# Nanobody mutations against a Thermofilum pendens SWIM domain protein

The target is a SWIM domain zinc finger protein from Thermofilum pendens, or possibly one domain of it. The site is a surface of beta strands and neighbouring loops.

Target sequence: MGFSGYVQKSRETRVKQALREAREIIRRTLGGQPGGSLEEALRDLYERVPREEWLRRALARYLLGTVERQGSSTWVVRGVPELGDRKPLYIVTFTGDRYECSCYRGAYGWARRRSICTHIGAVMLERRRRRIDDYAYGSQ

Starting nanobody: QVQLVESGGGLVQPGGRLRLSCAASGFSFEIDLMQWYRQSPGTERELVAAILMKSDITDYGDSVKGRFTISRDNAKTTVYLEMNSLKPEDTATYYCSALEESKFYWGRGTQVTVSS

A model of the two together, with the target as the first chain:
């Protein structure tokens, strides 16, 4: 049993669990069950991008803790090979009218010429959830 | 006034090397991110390299990974792109960009041509 093989198998289990959890959360949320700020953020995102499998994969990235804010308009998203990522990190930016991702395939907003990637989706969830929490609890 | 000034472009042989510079000036706040993009006529801009200005985390486009290096000089607010093992497909206009306060600023670009 090689160390490399053991680590990859454990990561695969966590990714599969996140994908299953994401499916269940989305089912509850779109089924109208009340929930917290994450579920509200999911509803808001689904209204903008009504693609359930895309949402499930974006939510899985969020649940895996891949999103880290780096600045007022920048985030790093850790790569997940089981979700098709080739790089260990992605940089996502938001300029007030457009998201871009260093995967090169993702953009969302004004003047979009590329499809929206799930790295951007995970950042959108984190941003929306945080704003909802901030309004509800008066935090910054 | 905010300015981004690229330099260092030119004509170079395949397998050659070039160093691009981007000098940033006139910014009122800290720059979060600086990037190099490139564009050939009739195509979308392609991310070449990016650097987060506080943490020095970098990222590269797939086609340049291992050949190009982005770096910076904090004293001058200058970002560099070291380009090695250049190929004809690297021929493009290279643009510097900077992200400040949720807005991207762009330079005019510098032409890189890789040809025999």
């Amino acid at each position: 049993m090689g160390f490399s093989g053991y680590v990859q198998k454990s990561r695969e289990t966590r990714v599969k669990q996140a994908l299953r959890e994401a499916r269940e959360i989305i089912r509850r949320t779109l089924g109208g069950q009340p929930g917290g700020s994450l579920e509200e953020a999911l509803r808001d995102l689904y209204e903008r991008v009504p693609r359930e499998e895309w949402l499930r994969r974006a939510l899985a990235r969020y649940l895996l803790g891949t999103v880290e804010r780096q600045g007022s308009s920048t985030w790093v998203v850790r790569g997940v090979p089981e979700l098709g990522d080739r790089k260990p990190l992605y940089i996502v930016t938001f300029t007030g009218d457009r998201y871009e991702c260093s995967c090169y395939r993702g953009a969302y907003g004004w003047a979009r010429r590329r499809s929206i990637c799930t790295h951007i989706g995970a950042v959108m969830l984190e941003r929306r959830r945080r704003r909802i929490d901030d309004y509800a609890y008066g935090s910054q | 006034q905010v300015q981004l000034v690229e330099s260092g472009g030119g004509l170079v042989q395949p397998g050659g090397r070039l160093r691009l510079s981007c000098a940033a000036s006139g910014f009122s706040f800290e720059i979060d991110l600086m990037q190099w993009y490139r564009q050939s006529p009739g195509t979308e801009r392609e991310l070449v390299a990016a650097i987060l200005m506080k943490s020095d985390i970098t990222d590269y486009g797939d086609s340049v990974k291992g050949r190009f290096t982005i770096s910076r000089d904090n004293a001058k607010t200058t970002v560099y792109l070291e380009m090695n093992s250049l190929k004809p497909e690297d021929t493009a206009t290279y643009y510097c960009s900077a992200l400040e306060e949720s807005k991207f600023y762009w330079g005019r670009g510098t032409q890189v041509t890789v040809s025999s």

Every structure and binding outcome here is computed rather than measured. Residues belong to the binder unless marked as the target's.

1. Mutating leucine 33 to isoleucine, leucine 52 to methionine and leucine 99 to arginine leaves the predicted hold far looser than that of the starting design, which remains the running best. No reliable pose emerges. Leu52 originally rests on target Gln70, Thr74 and Ile91, and Leu99 on target Ser73 and Thr93, where a long, charged arginine may fit poorly.

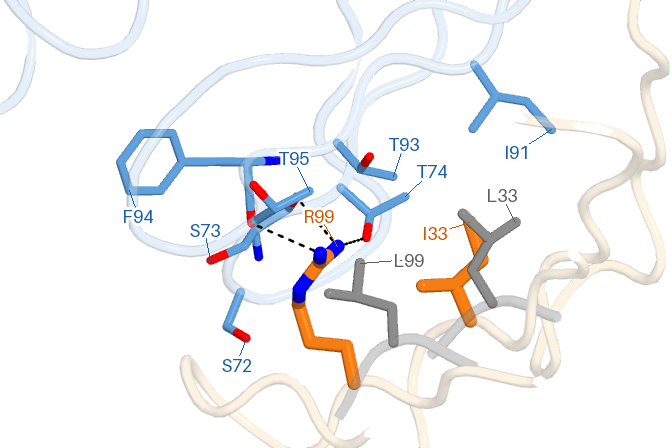
Leucine 99 to arginine and leucine 33 to isoleucine near target Thr74 and Thr93, with old side chains gray, new ones orange and target residues blue. Each close-up shows one of several predicted models, with close polar atoms joined by dashes; the description keeps to bonds found in a majority of the models.

2. The variant carrying aspartate 59 to asparagine, leucine 99 to asparagine and serine 102 to tyrosine is predicted to bind far worse than the running best. Its placement is uncertain, but neutral Asn59 cannot keep the salt bridge to target Lys87.

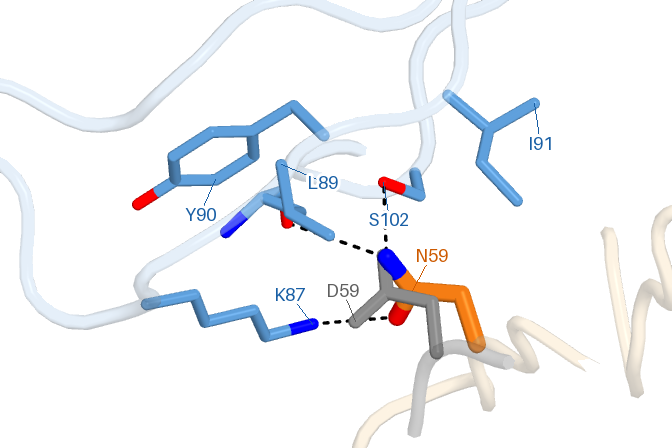
Aspartate 59 to asparagine near target Lys87 and Ser102.

3. The binder is changed by aspartate 32 to glutamate, leucine 52 to alanine and aspartate 59 to tryptophan. Predicted binding improves, making this the running best. The longer Glu32 extends hydrogen bonding from target Ser72 to Ser73 and Thr74, while Ala52 gives up packing. Trp59 trades a salt bridge for broad contact with target Lys87, Leu89, Ile91 and Ser102, and Asp62 now pairs with that lysine.

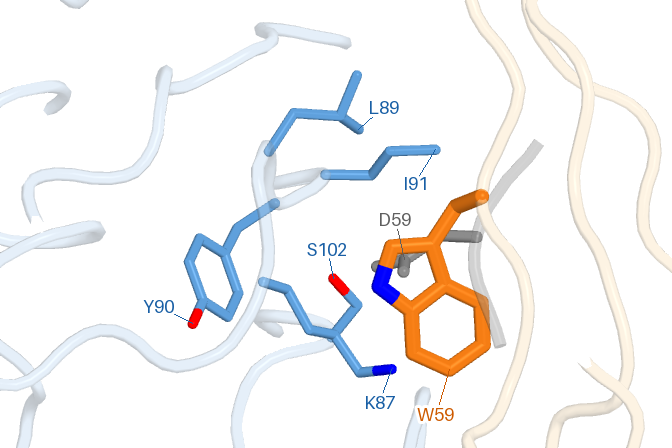
Aspartate 59 to tryptophan near target Lys87, Leu89 and Ile91.

4. Together, alanine 50 to asparagine, threonine 58 to serine, tryptophan 59 to phenylalanine and leucine 99 to glutamate appear highly detrimental to predicted binding. No dependable structure shows why, though phenylalanine cannot make tryptophan's hydrogen bond to target Ser102.

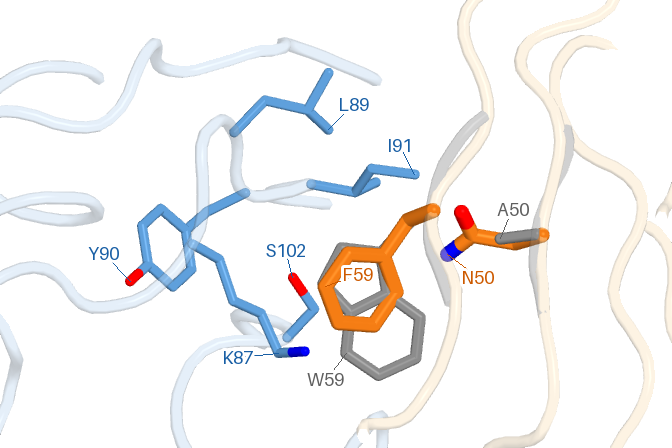
Tryptophan 59 to phenylalanine and alanine 50 to asparagine, overlaid on the earlier pose near target Leu89 and Ile91.

5. Mutating isoleucine 57 to leucine, serine 102 to asparagine and phenylalanine 104 to glycine leaves the predicted hold tighter, and all three carry forward. Leu57 still meets target Val76 and Leu89. Position 102 shifts its hydrogen bond from target Ser73 to the backbone of target Gly96. Phe104's packing on target Thr93 and Thr95 disappears, but Leu99 now reaches the latter.

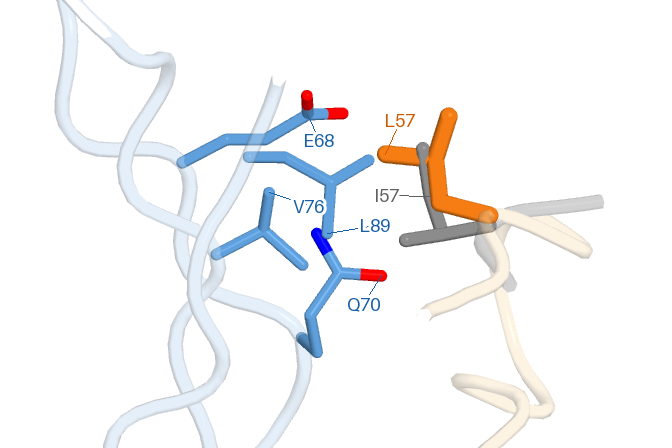
Isoleucine 57 to leucine near target Val76 and Leu89.

6. With glutamate 32 to leucine, lysine 54 to arginine and serine 55 to arginine, the binder greatly underperforms the running best in predicted binding. The pose is unresolved, plausibly because leucine cannot replace Glu32's hydrogen bonds to target Ser72 through Thr74.

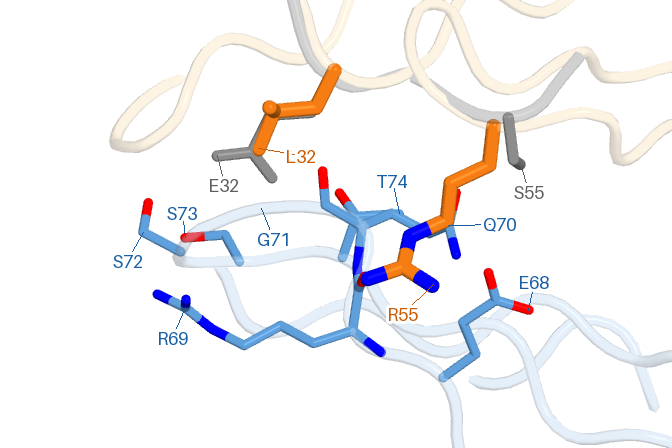
Glutamate 32 to leucine and serine 55 to arginine, overlaid on the earlier pose near target Gln70 and Ser72.

7. The mutations are leucine 33 to phenylalanine, glutamine 35 to aspartate, serine 55 to leucine and leucine 99 to threonine. Severe impairment of predicted binding follows, without a trustworthy pose. Leu55 lacks the hydroxyl that bonds to target Gln70, and Phe33 may crowd target Thr74 and Ile91.

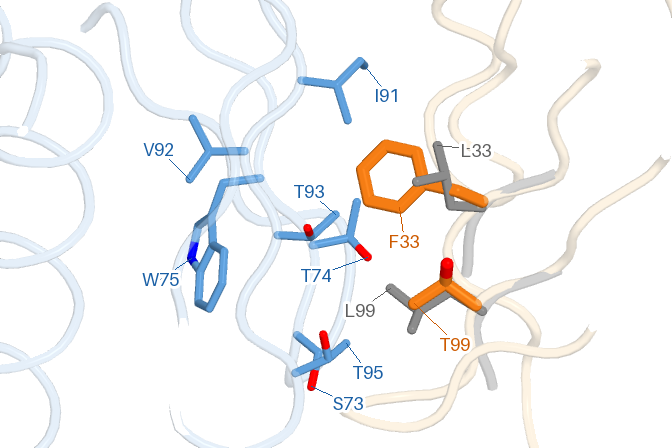
Leucine 33 to phenylalanine and leucine 99 to threonine, overlaid on the earlier pose near target Ile91 and Thr93.

8. Together, alanine 50 to serine, methionine 53 to isoleucine, leucine 57 to isoleucine and glycine 104 to arginine appear beneficial to predicted binding, giving a new running best. Positions 50, 53 and 57 show no change in contacts. The gain may come from Arg104's new hydrogen bond to target Thr93 and a backbone-to-backbone bond between Asn102 and target Gly96.

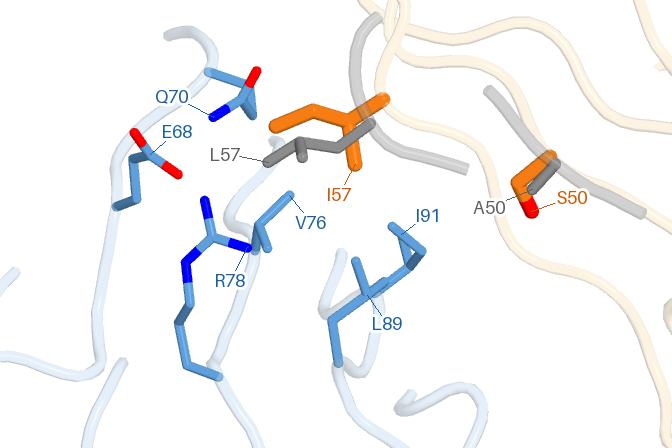
Leucine 57 to isoleucine and alanine 50 to serine near target Val76, Leu89 and Ile91.

9. Mutating glutamate 32 to asparagine, serine 55 to arginine, tryptophan 59 to leucine and asparagine 102 to tyrosine leaves the predicted hold far looser. Asn32 hydrogen bonds only to the backbone of target Ser72, and Leu59 loses target Lys87 and Tyr104. Added packing by Tyr102 and a salt bridge from Arg55 to target Glu68 apparently cannot compensate.

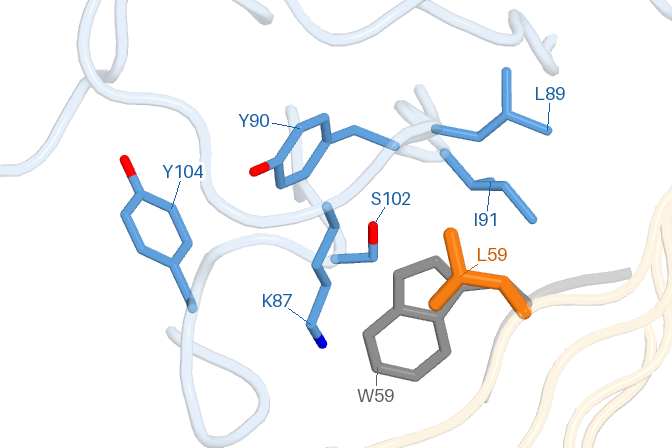
Tryptophan 59 to leucine near target Lys87, Leu89 and Tyr104.

10. The variant carrying serine 50 to leucine, alanine 52 to isoleucine and arginine 104 to threonine underperforms the running best in modelled binding. Leu50 and Ile52 both press on target Ile91 while Leu33 loses it, suggesting competition for space. Thr104 lacks arginine's bond to target Thr93.

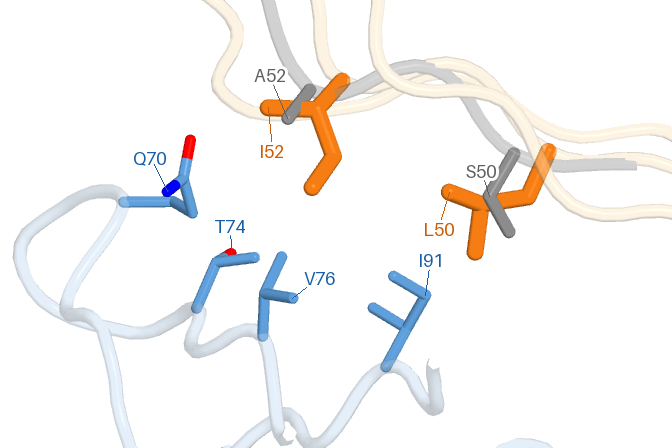
Alanine 52 to isoleucine and serine 50 to leucine near target Gln70 and Ile91.

11. The binder is changed by leucine 33 to valine, threonine 58 to aspartate and arginine 104 to tyrosine. Predicted binding falls sharply. Tyr104 preserves the bond to target Thr93, so lost hydrophobic contact is a likelier cause: the shorter Val33 misses target Ile91, and Trp59 leaves target Leu89 and Ile91.

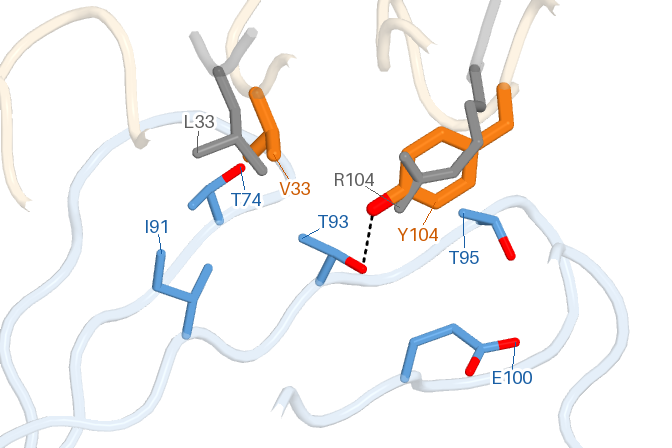
Arginine 104 to tyrosine and leucine 33 to valine near target Ile91 and Thr93.

12. Together, leucine 99 to serine, glutamate 101 to threonine and asparagine 102 to glutamine appear strongly detrimental to computed binding. Small, polar Ser99 loses target Thr93 and only grazes target Thr95. The backbone at 102 bonds to target Ser73 instead of target Gly96.

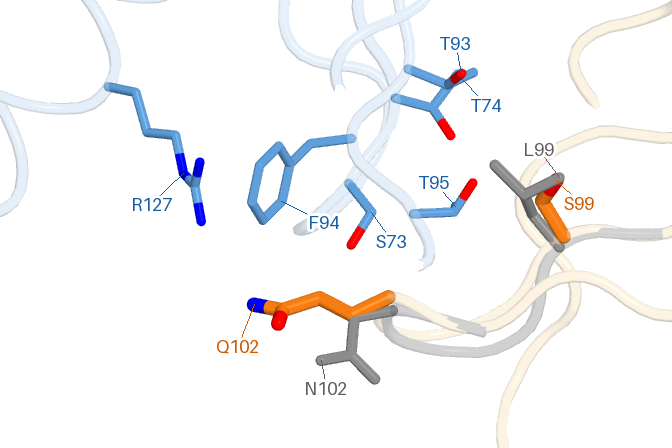
Asparagine 102 to glutamine and leucine 99 to serine near target Ser73 and Thr95.

13. Mutating alanine 52 to lysine, asparagine 102 to glycine and arginine 104 to histidine leaves the predicted hold much looser, with no convincing placement. Lysine may be too large beside target Gln70, and glycine may slacken the loop that meets target Gly96.

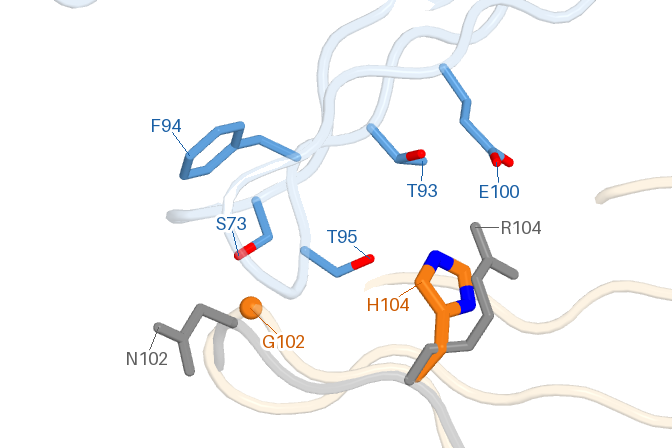
Asparagine 102 to glycine and arginine 104 to histidine, overlaid on the earlier pose near target Thr93 and Thr95.

14. With glutamate 32 to aspartate, serine 50 to alanine and alanine 52 to leucine, the binder is expected to bind less well than the running best. Asp32 keeps the charge but none of Glu32's hydrogen bonds, suggesting that reach matters. Leu52 still contacts target Gln70, while Ile57 loses target Val76.

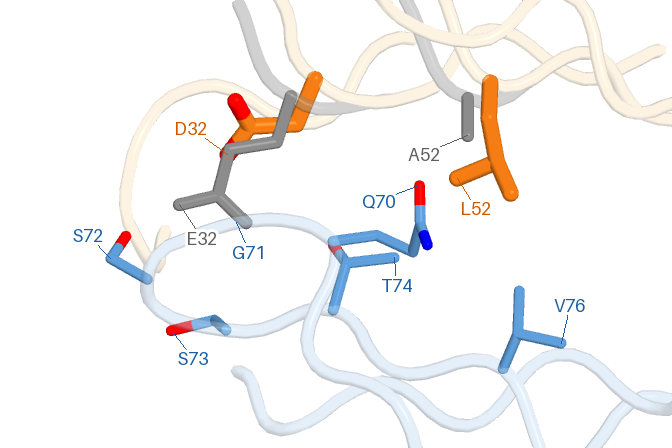
Glutamate 32 to aspartate and alanine 52 to leucine near target Gln70 through Thr74.

15. The mutations are leucine 33 to threonine, lysine 103 to leucine and arginine 104 to serine. A large drop in predicted binding follows. The geometry is uncertain, but Thr33 and Ser104 may fall short of target Ile91 and Thr93, respectively.

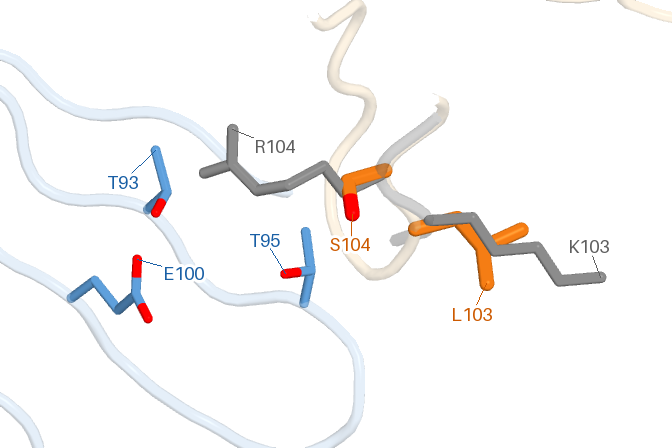
Arginine 104 to serine and lysine 103 to leucine, overlaid on the earlier pose near target Thr93 and Thr95.

16. Together, leucine 33 to alanine, isoleucine 57 to valine and arginine 104 to histidine appear very harmful to predicted binding. No clear pose results. Smaller side chains probably thin the packing of position 33 on target Thr74 and Ile91, and of position 57 on target Val76 and Leu89.

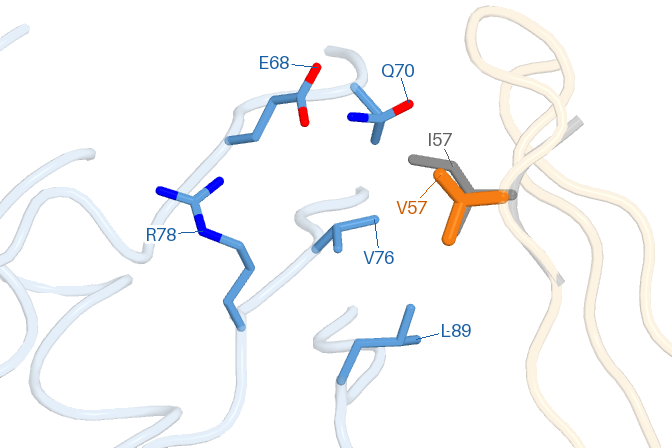
Isoleucine 57 to valine near target Val76 and Leu89.

17. Mutating glutamate 32 to aspartate, alanine 52 to leucine, tryptophan 59 to aspartate and arginine 104 to tyrosine leaves the predicted hold far looser. The first three reverse variant 3. Asp32 bonds only to target Ser72, and Asp59 takes over Asp62's salt bridge to target Lys87 without replacing tryptophan's packing.

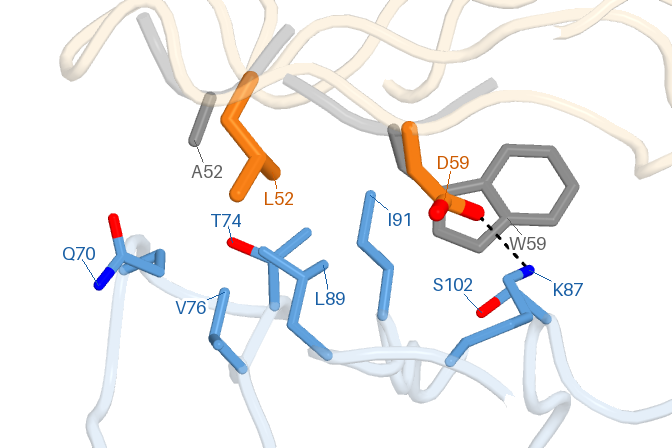
Tryptophan 59 to aspartate and alanine 52 to leucine near target Gln70, Lys87 and Ile91.

The overall best is variant 8, which builds on variants 3 and 5. It is predicted to bind far better than the starting design, with a confidently modelled interface.

Final sequence: QVQLVESGGGLVQPGGRLRLSCAASGFSFEIELMQWYRQSPGTERELVASIAIKSDITWYGDSVKGRFTISRDNAKTTVYLEMNSLKPEDTATYYCSALEENKRYWGRGTQVTVSS

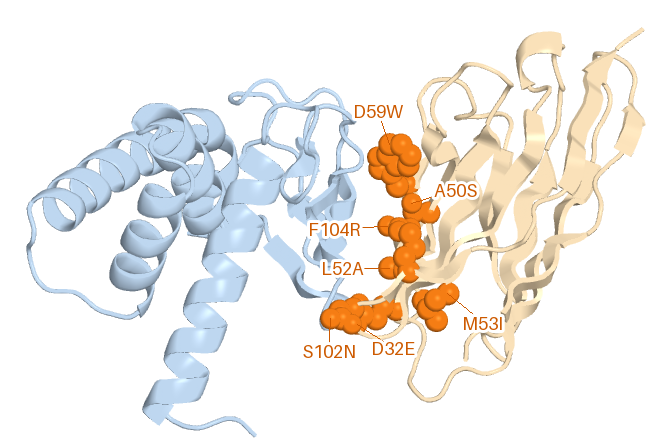
The final complex, with the target pale blue, the binder pale orange and side chains that differ from the start as orange spheres.

The predictions favor a hydrophobic centre bordered by polar contacts, although no mutation is tested alone and each preference is an inference. Leu33, Ile57 and the broad ring of Trp59 cover the patch around target Val76, Leu89 and Ile91, while Leu99 covers target Thr93 and Thr95. Position 32 suits an acid long enough to bond along target Ser72 through Thr74, and small Ala52 and Ser55 suit target Gln70. Asn102 pairs backbones with target Gly96, and Arg104 bonds to target Thr93. In the framework, Leu47 lies against target Ser102 and Tyr104, Glu44 pairs with target Arg114, and Asp62 with target Arg86 and Lys87.

The predictions disfavor variants that replace Leu33, make position 99 polar, shorten or neutralize Glu32, shrink Trp59 or enlarge Ala52. Extra contacts elsewhere do not appear to repay those changes.